An arginine projects from a helix beside an exposed strand, offering a binder both a positive charge and a long side chain to lean on. It belongs to the target, DNA-directed RNA polymerase subunit omega from Sulfurovum sp.

Target sequence: MRTEQLTAKAMEKVNFDKYLLANAVGKRAEKIANGAEVLLDYDTSGMKYTDIALREIAEGKITVSLEG

Starting nanobody: QVQLQESGGGLVQPGGSLRLSCAASGFTFRDYHMSWVRQAPEKGLEWVSTIQAGKDKTYYKDSVKGRFTVSRDNAKNTLYLQMNSLKPEDAAQYYCARTERHPGIFIILDDSLRGQGTQVTVSS

Backbone model:
């Protein structure tokens, strides 16, 4: 999956709310940096944490939900 | 190694009740916030309820407030969802999942959603 297709897929997952996507990617990346388990099923060595989180959203390994 | 096994679904009439269970293993259950989510045919995944690790705080989707109660038993590594006054709109495959809470959002860790779930069917 090309990078621009990945971002487009992740945007679909958040109903095209770019601020929600940025917030979720940032918060998830912070969790991964602090030791949370990466949920991608392939080697992510050398990837930036924000790219890992973006892929998790785009590939459906995490789901972002609004409280309410 | 993380395993979540849902059970307790079934067929009920509108207004009926079911109690779902989620047995957890492969992680320190008491340290994780946990959510119930559901998916109906041809629909996306829908968040239903979250309970924090300390059992002190619960959250519900507005459409289920007052009808559903989430609870947990950390000694048994088990999450529960008591569903009362069931409506046809509640029919779905129900999953439990580990959850990260952040202000205003939940991030559902979809690891356990792939292989399991328990079906809730509400007959009209």
């Amino acid at each position: 999956m090309r990078t621009e297709q990945l971002t487009a897929k992740a945007m679909e997952k958040v109903n095209f709310d770019k601020y929600l996507l940025a917030n979720a990617v940032g918060k998830r990346a912070e969790k991964i940096a602090n030791g949370a388990e990466v949920l991608l099923d392939y080697d992510t060595s050398g990837m930036k944490y924000t790219d890992i989180a973006l892929r998790e959203i785009a590939e459906g390994k995490i789901t972002v939900s609004l409280e309410g | 190694q993380v395993q979540l096994q849902e059970s307790g679904g079934g067929l009920v009439q509108p207004g009926g009740s079911l109690r779902l269970s989620c047995a957890a293993s492969g992680f320190t259950f008491r340290d994780y916030h946990m959510s119930w989510v559901r998916q109906a045919p041809e629909k996306g995944l829908e968040w239903v309820s979250t309970i924090q690790a300390g059992k002190d705080k619960t959250y519900y989707k507005d459409s289920v407030k007052g009808r559903f109660t989430v609870s947990r038993d950390n000694a048994k590594n088990t999450l529960y969802l008591q569903m009362n006054s069931l409506k046809p709109e509640d029919a779905a495959q129900y999953y439990c999942a580990r959850t990260e809470r952040h202000p205003g959002i939940f991030i559902i860790l979809d690891d356990s959603l792939r292989g399991q779930g328990t079906q809730v069917t509400v007959s009209s």

All structures and outcomes here are computed, and none comes from an experiment. Residues are numbered sequentially along each chain, without an antibody scheme.

That arginine, Arg28, forms a salt bridge with Glu100 in the binder's CDR3 loop. In the same loop, residues 104, 106, 108 and 110 pair backbone to backbone with target Glu67, Ser65, Thr63 and Lys61, respectively. Each design is made from, and compared with, the best so far, called the reference.

## Design 1: position 110

What does Asp110Asn in CDR3 do to the starting nanobody?

Prediction: The modelled interface improves, and the change is carried forward. Aspartate touches only target Lys61. Asparagine keeps that contact, packs against target Ile62, and hydrogen bonds to Thr63 and the Gly60 backbone. Its amide can donate hydrogen bonds, which a charged carboxylate cannot, and this probably explains the gain.

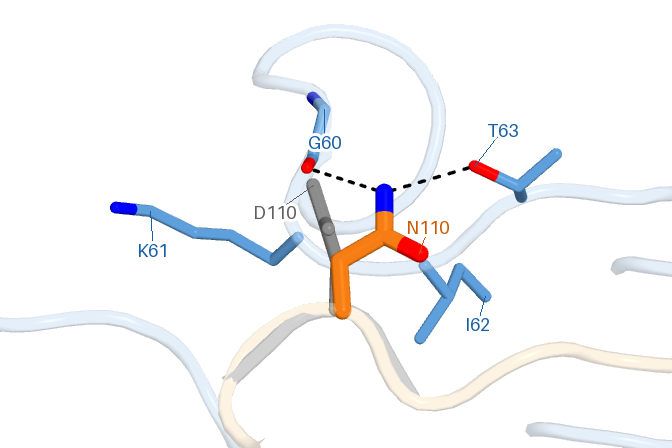
Asp110Asn, with the old side chain in gray, the new in orange, and target Gly60, Lys61, Ile62 and Thr63 in blue. Each close-up shows one of several predicted models, with close polar atoms joined by dashes; the discussion ignores those that don't recur across predictions.

## Design 2: positions 59 and 106

How does Tyr59His + Phe106Ile fare?

Prediction: The design is predicted to bind more tightly and becomes the reference. In CDR2, His59 only grazes target Glu67, where tyrosine packed. Ile106, like phenylalanine, pairs with target Ser65 and rests on Glu67. Binder Ile105 moves from target Ala24 to Leu20, while binder Asp62 and Glu100 gain packing against target Gly68 and Arg28, respectively. Neither change can be credited alone.

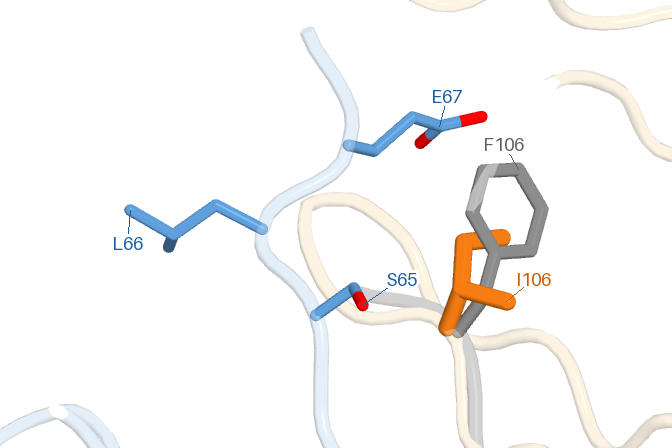
Phe106Ile beside target Ser65, Leu66 and Glu67.

## Design 3: position 107

What follows from Ile107Leu, which moves a branch along this CDR3 side chain?

Prediction: The design is about level by the score, so isoleucine stays. Both residues lie against target Arg28 and Ile62. Leucine also reaches Val64, to no evident benefit, suggesting that either aliphatic shape fits.

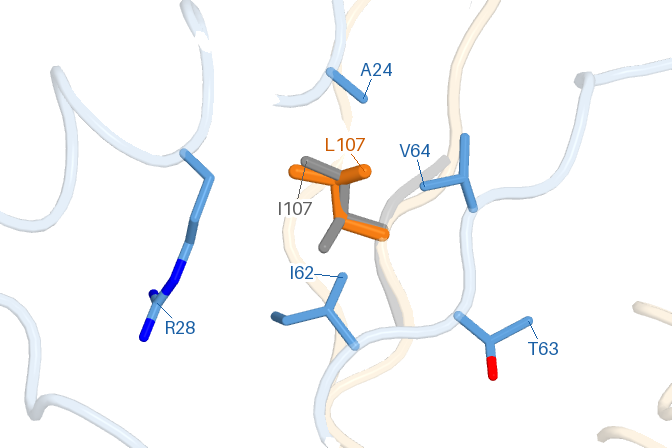
Ile107Leu among target Ala24, Arg28, Ile62, Thr63 and Val64.

## Design 4: position 106

How does the interface respond to Ile106Gln?

Prediction: The modelled interface deteriorates. Glutamine retains isoleucine's contacts with target Ser65 and Glu67 and adds a hydrogen bond to Glu67, but binder Ile105 slips from target Leu20 back to Ala24. Beta-branched isoleucine favors an extended backbone, which may matter more than the added bond.

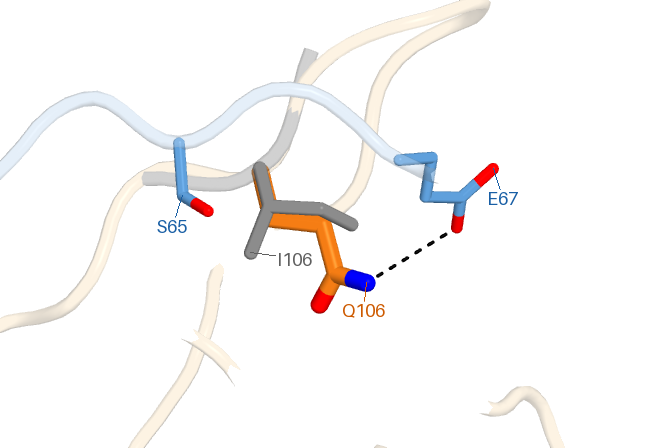
Ile106Gln with target Ser65 and Glu67.

## Design 5: position 104

What happens with Gly104Lys, near the target's acidic Glu67?

Prediction: The predicted effect is negative. Backbone pairing with Glu67 survives, but a further hydrogen bond from the glycine backbone to that residue disappears, and lysine forms no salt bridge. The loop may need glycine's flexibility here.

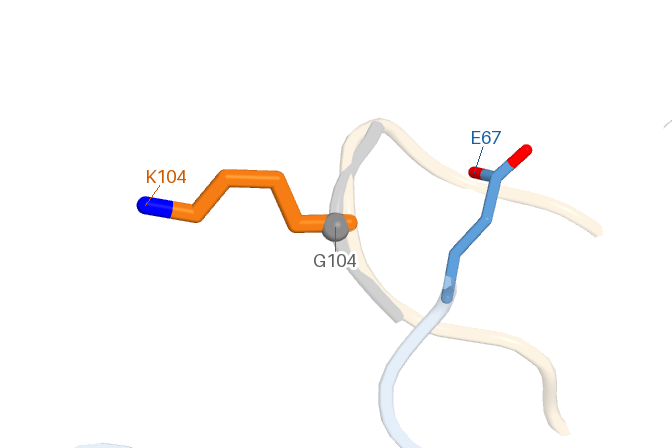
Gly104Lys next to target Glu67.

## Design 6: position 108

What is the effect of Ile108His, along the paired strand?

Prediction: The design is predicted to bind far more weakly. Histidine keeps the backbone bond to target Thr63, packs against it and hydrogen bonds to Ser65. However, Asp62 in the binder's framework loses its hold on target Gly68. That loss, or histidine's lower preference for strands, may outweigh the local gains.

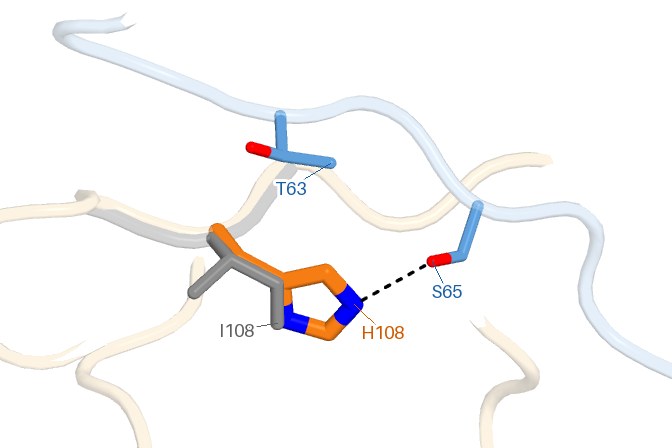
Ile108His alongside target Thr63 and Ser65.

## Design 7: position 109

How does Leu109Lys in CDR3 compare with the reference?

Prediction: It is far inferior by the score. Lysine still touches target Leu39, as leucine does, but brings a positive charge close to Arg28. Binder Glu100 loses its packing against Arg28, and binder Asp111 leaves Leu39. Repulsion from the arginine is a likely cause.

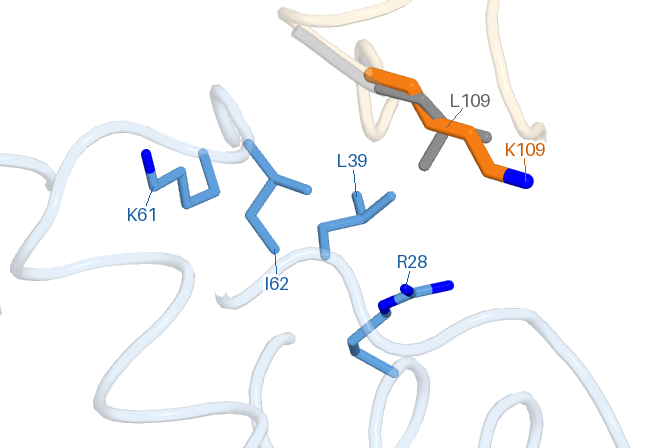
Leu109Lys amid target Arg28, Leu39, Lys61 and Ile62.

## Design 8: position 111

What comes of Asp111Met, which removes a CDR3 charge near target Glu37?

Prediction: The design is predicted to bind more weakly. Aspartate rests against target Leu39 despite the like charge nearby, whereas methionine finds no lasting contact. Losing that packing seems to cost more than relieving the repulsion returns.

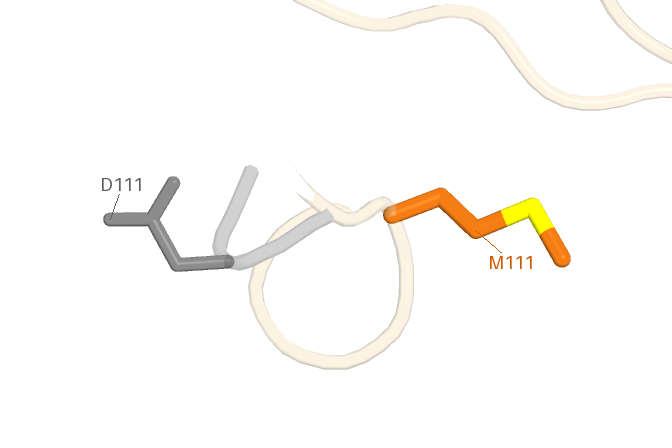
Asp111Met, with the old binder laid onto the new pose and no target residue near enough to draw.

## Design 9: position 107

What does Ile107Thr, a smaller and more polar residue, do?

Prediction: The modelled interface deteriorates sharply. Packing against target Arg28 and Ile62 is lost and the pose shifts, with threonine bonding instead to the backbones of target Ser65 and Gly68. Binder Asp62 lets go of Gly68, and binder Gly104 loses a bond to target Glu67. Isoleucine's hydrophobic bulk probably keeps the loop in register.

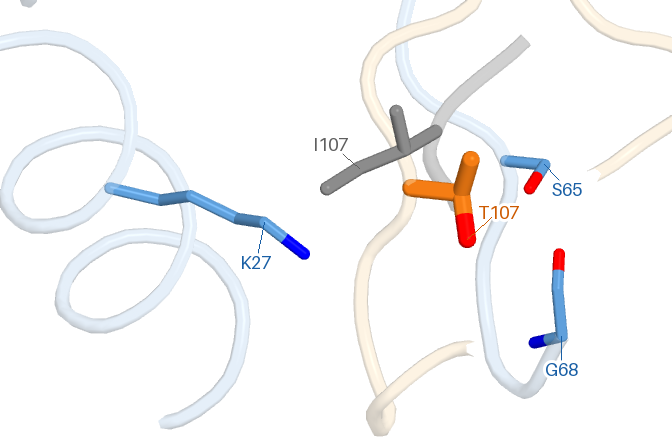
Ile107Thr with target Lys27, Ser65 and Gly68, the old binder laid onto the new pose.

## Design 10: position 110

How does shortening the side chain with Asn110Ser turn out?

Prediction: The design is inferior by the score. Serine preserves the contacts with target Lys61, Ile62 and Thr63 but lacks the hydrogen bond to the Gly60 backbone, presumably because it cannot reach.

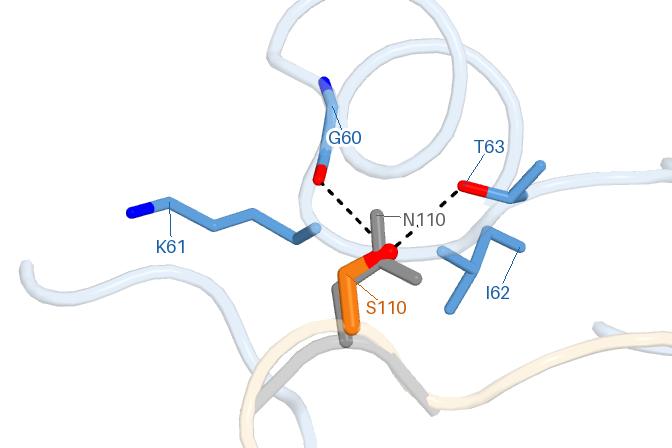
Asn110Ser beside target Gly60, Lys61, Ile62 and Thr63.

## Design 11: position 110

And what of lengthening it with Asn110Gln?

Prediction: The predicted effect is negative. Glutamine still bonds to target Lys61 and Thr63 but gives up the Gly60 bond and the packing against Lys61 and Ile62. New contact between binder framework Leu45 and target Thr63 does not compensate. The amide apparently needs asparagine's exact reach.

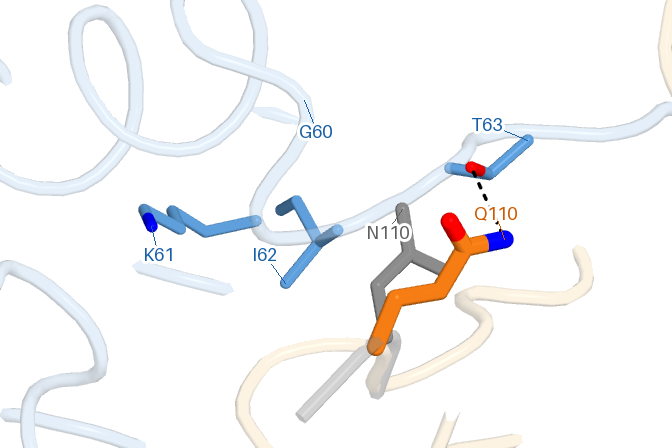
Asn110Gln beside target Gly60, Lys61, Ile62 and Thr63.

## Design 12: positions 100 and 104

What results from Glu100Asp + Gly104Arg?

Prediction: The design is predicted to bind much more weakly. Asp100 keeps the salt bridge to target Arg28 and the contact with Lys31, but no longer packs against Arg28. Arg104, like lysine earlier, keeps the backbone pairing with target Glu67 and loses glycine's additional bond. Both changes may contribute, and their shares cannot be separated.

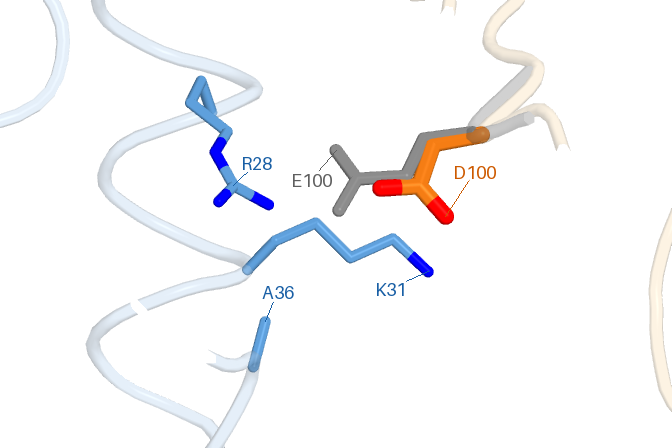
Glu100Asp with target Arg28, Lys31 and Ala36.

## Design 13: position 106

How does an aromatic ring fare in Ile106Tyr?

Prediction: The predicted effect is strongly negative. Tyrosine makes the same contacts with target Ser65 and Glu67, so these do not explain it. Elsewhere, binder Ile105 returns from target Leu20 to Ala24, and binder Asp62 and Glu100 lose their packing against target Gly68 and Arg28. This undoes the rearrangement in design 2, suggesting that a ring here alters how the binder sits.

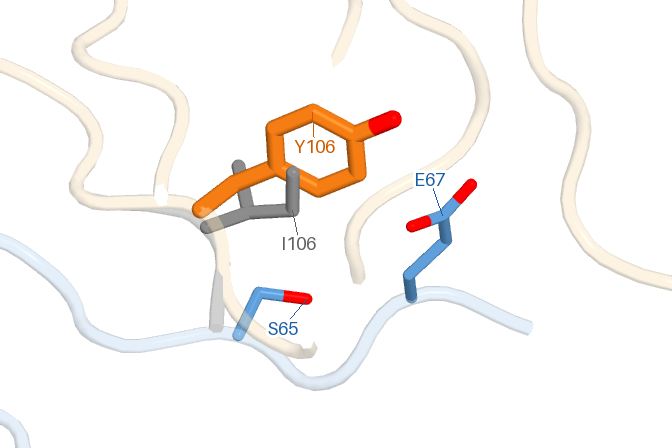
Ile106Tyr next to target Ser65 and Glu67.

## Design 14: position 107

What does the added hydrophobic bulk of Ile107Phe bring?

Prediction: The design is far inferior by the score. Isoleucine fits against target Arg28 and Ile62, but with phenylalanine the binder cannot be placed reliably, so no new contacts can be described. The ring may be too large for the space.

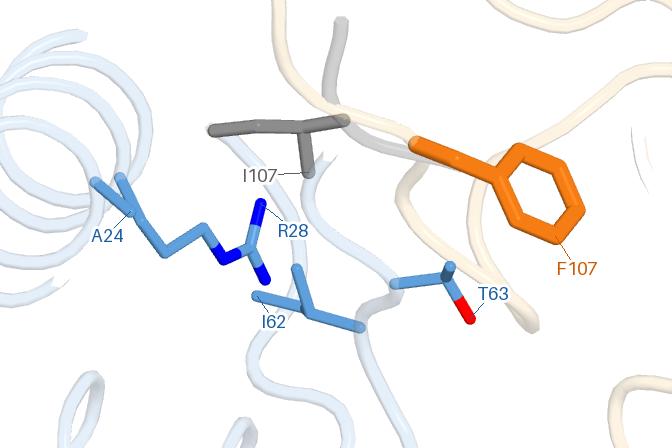
Ile107Phe with target Ala24, Arg28, Ile62 and Thr63.

## Design 15: position 102

What happens when His102Phe exchanges one CDR3 ring for another?

Prediction: The predicted effect is positive, and this design becomes the reference. Both rings lie against Lys27 and Lys31 on the target helix, so the partners alone do not explain the gain. A nonpolar ring may better suit the hydrocarbon stems of these lysines.

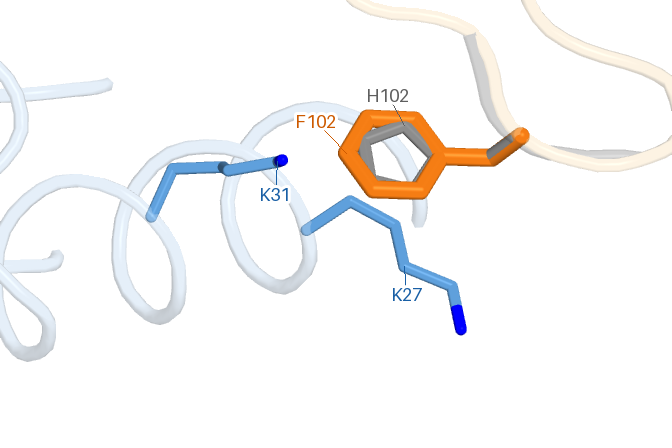
His102Phe beside target Lys27 and Lys31.

## Design 16: position 110

How does Asn110Asp, restoring the starting residue, affect the present reference?

Prediction: The modelled interface deteriorates greatly. Aspartate holds on to target Lys61 but loses Gly60, Ile62 and Thr63. Binder Glu100 also loses packing against target Arg28, and binder Gly104 a bond to target Glu67. As in design 1, a hydrogen bond donor appears to be preferred.

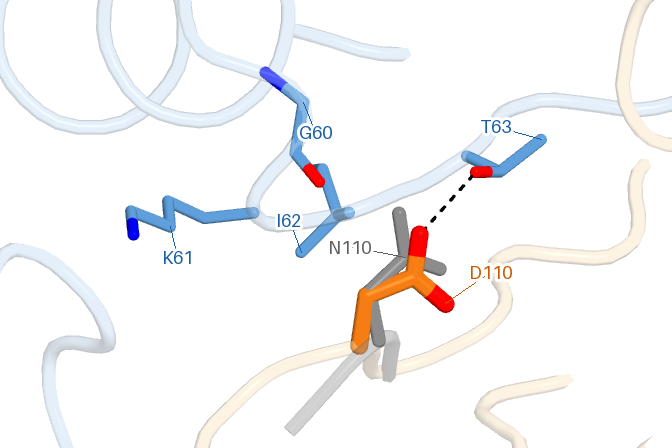
Asn110Asp with target Gly60, Lys61, Ile62 and Thr63.

## Design 17: position 107

What is the outcome of Ile107Gln?

Prediction: The design is predicted to bind far more weakly. Glutamine stays against target Ile62 and bonds to the Ala24 backbone, but abandons Arg28. Binder Glu100 and Asp111 lose their packing against target Arg28 and Leu39. As with threonine, a polar bond seems a poor substitute for aliphatic packing.

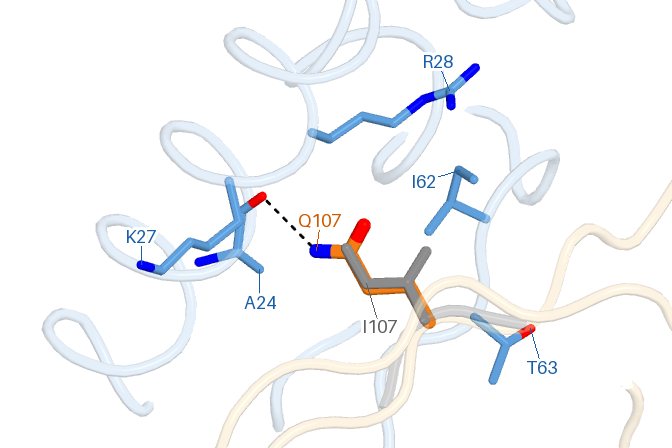
Ile107Gln among target Ala24, Lys27, Arg28, Ile62 and Thr63.

## What the predictions favor

The best overall is design 15, carrying Tyr59His + His102Phe + Phe106Ile + Asp110Asn. It is far superior to the start by the score, and its interface is modelled with confidence. In this complex, binder His59 hydrogen bonds to target Glu67, and binder Ile105 rests on target Leu20 and Asn23.

Final sequence: QVQLQESGGGLVQPGGSLRLSCAASGFTFRDYHMSWVRQAPEKGLEWVSTIQAGKDKTHYKDSVKGRFTVSRDNAKNTLYLQMNSLKPEDAAQYYCARTERFPGIIIILNDSLRGQGTQVTVSS

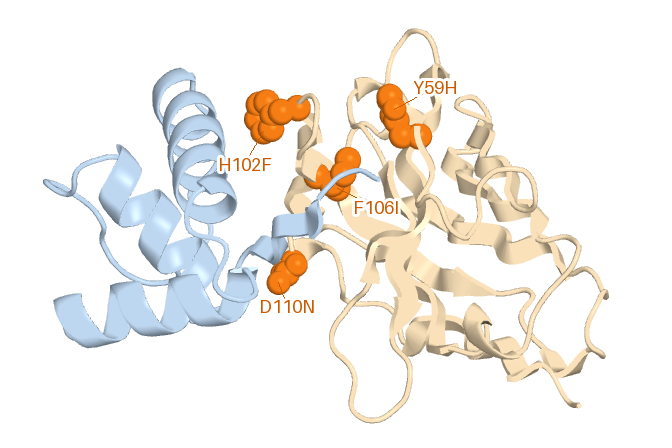
The final complex, with the target in pale blue, the binder in pale orange and side chains that differ from the start as orange spheres.

The predictions favor a CDR3 that pairs its backbone along the target from Lys61 to Glu67. On the binder, this stretch does best with glycine at 104, isoleucine at 106 and 108, and asparagine at 110, whose amide reaches both target Gly60 and Thr63.

Toward the target helix and its adjoining loop, they favor a medium aliphatic residue, isoleucine or leucine, at binder position 107, along with phenylalanine at 102, leucine at 109 and aspartate over methionine at 111. Binder Glu100 and Arg101 supply salt bridges to target Arg28 and Glu67, though neither is tested alone.

They disfavor polar or aromatic residues at binder position 107, a positive charge at 109 beside target Arg28, long basic side chains at 104, glutamine or tyrosine at 106, and histidine at 108. Serine, glutamine and especially aspartate fall short at 110. In these models, an added hydrogen bond does not pay when it comes at the expense of the packing that seats the binder.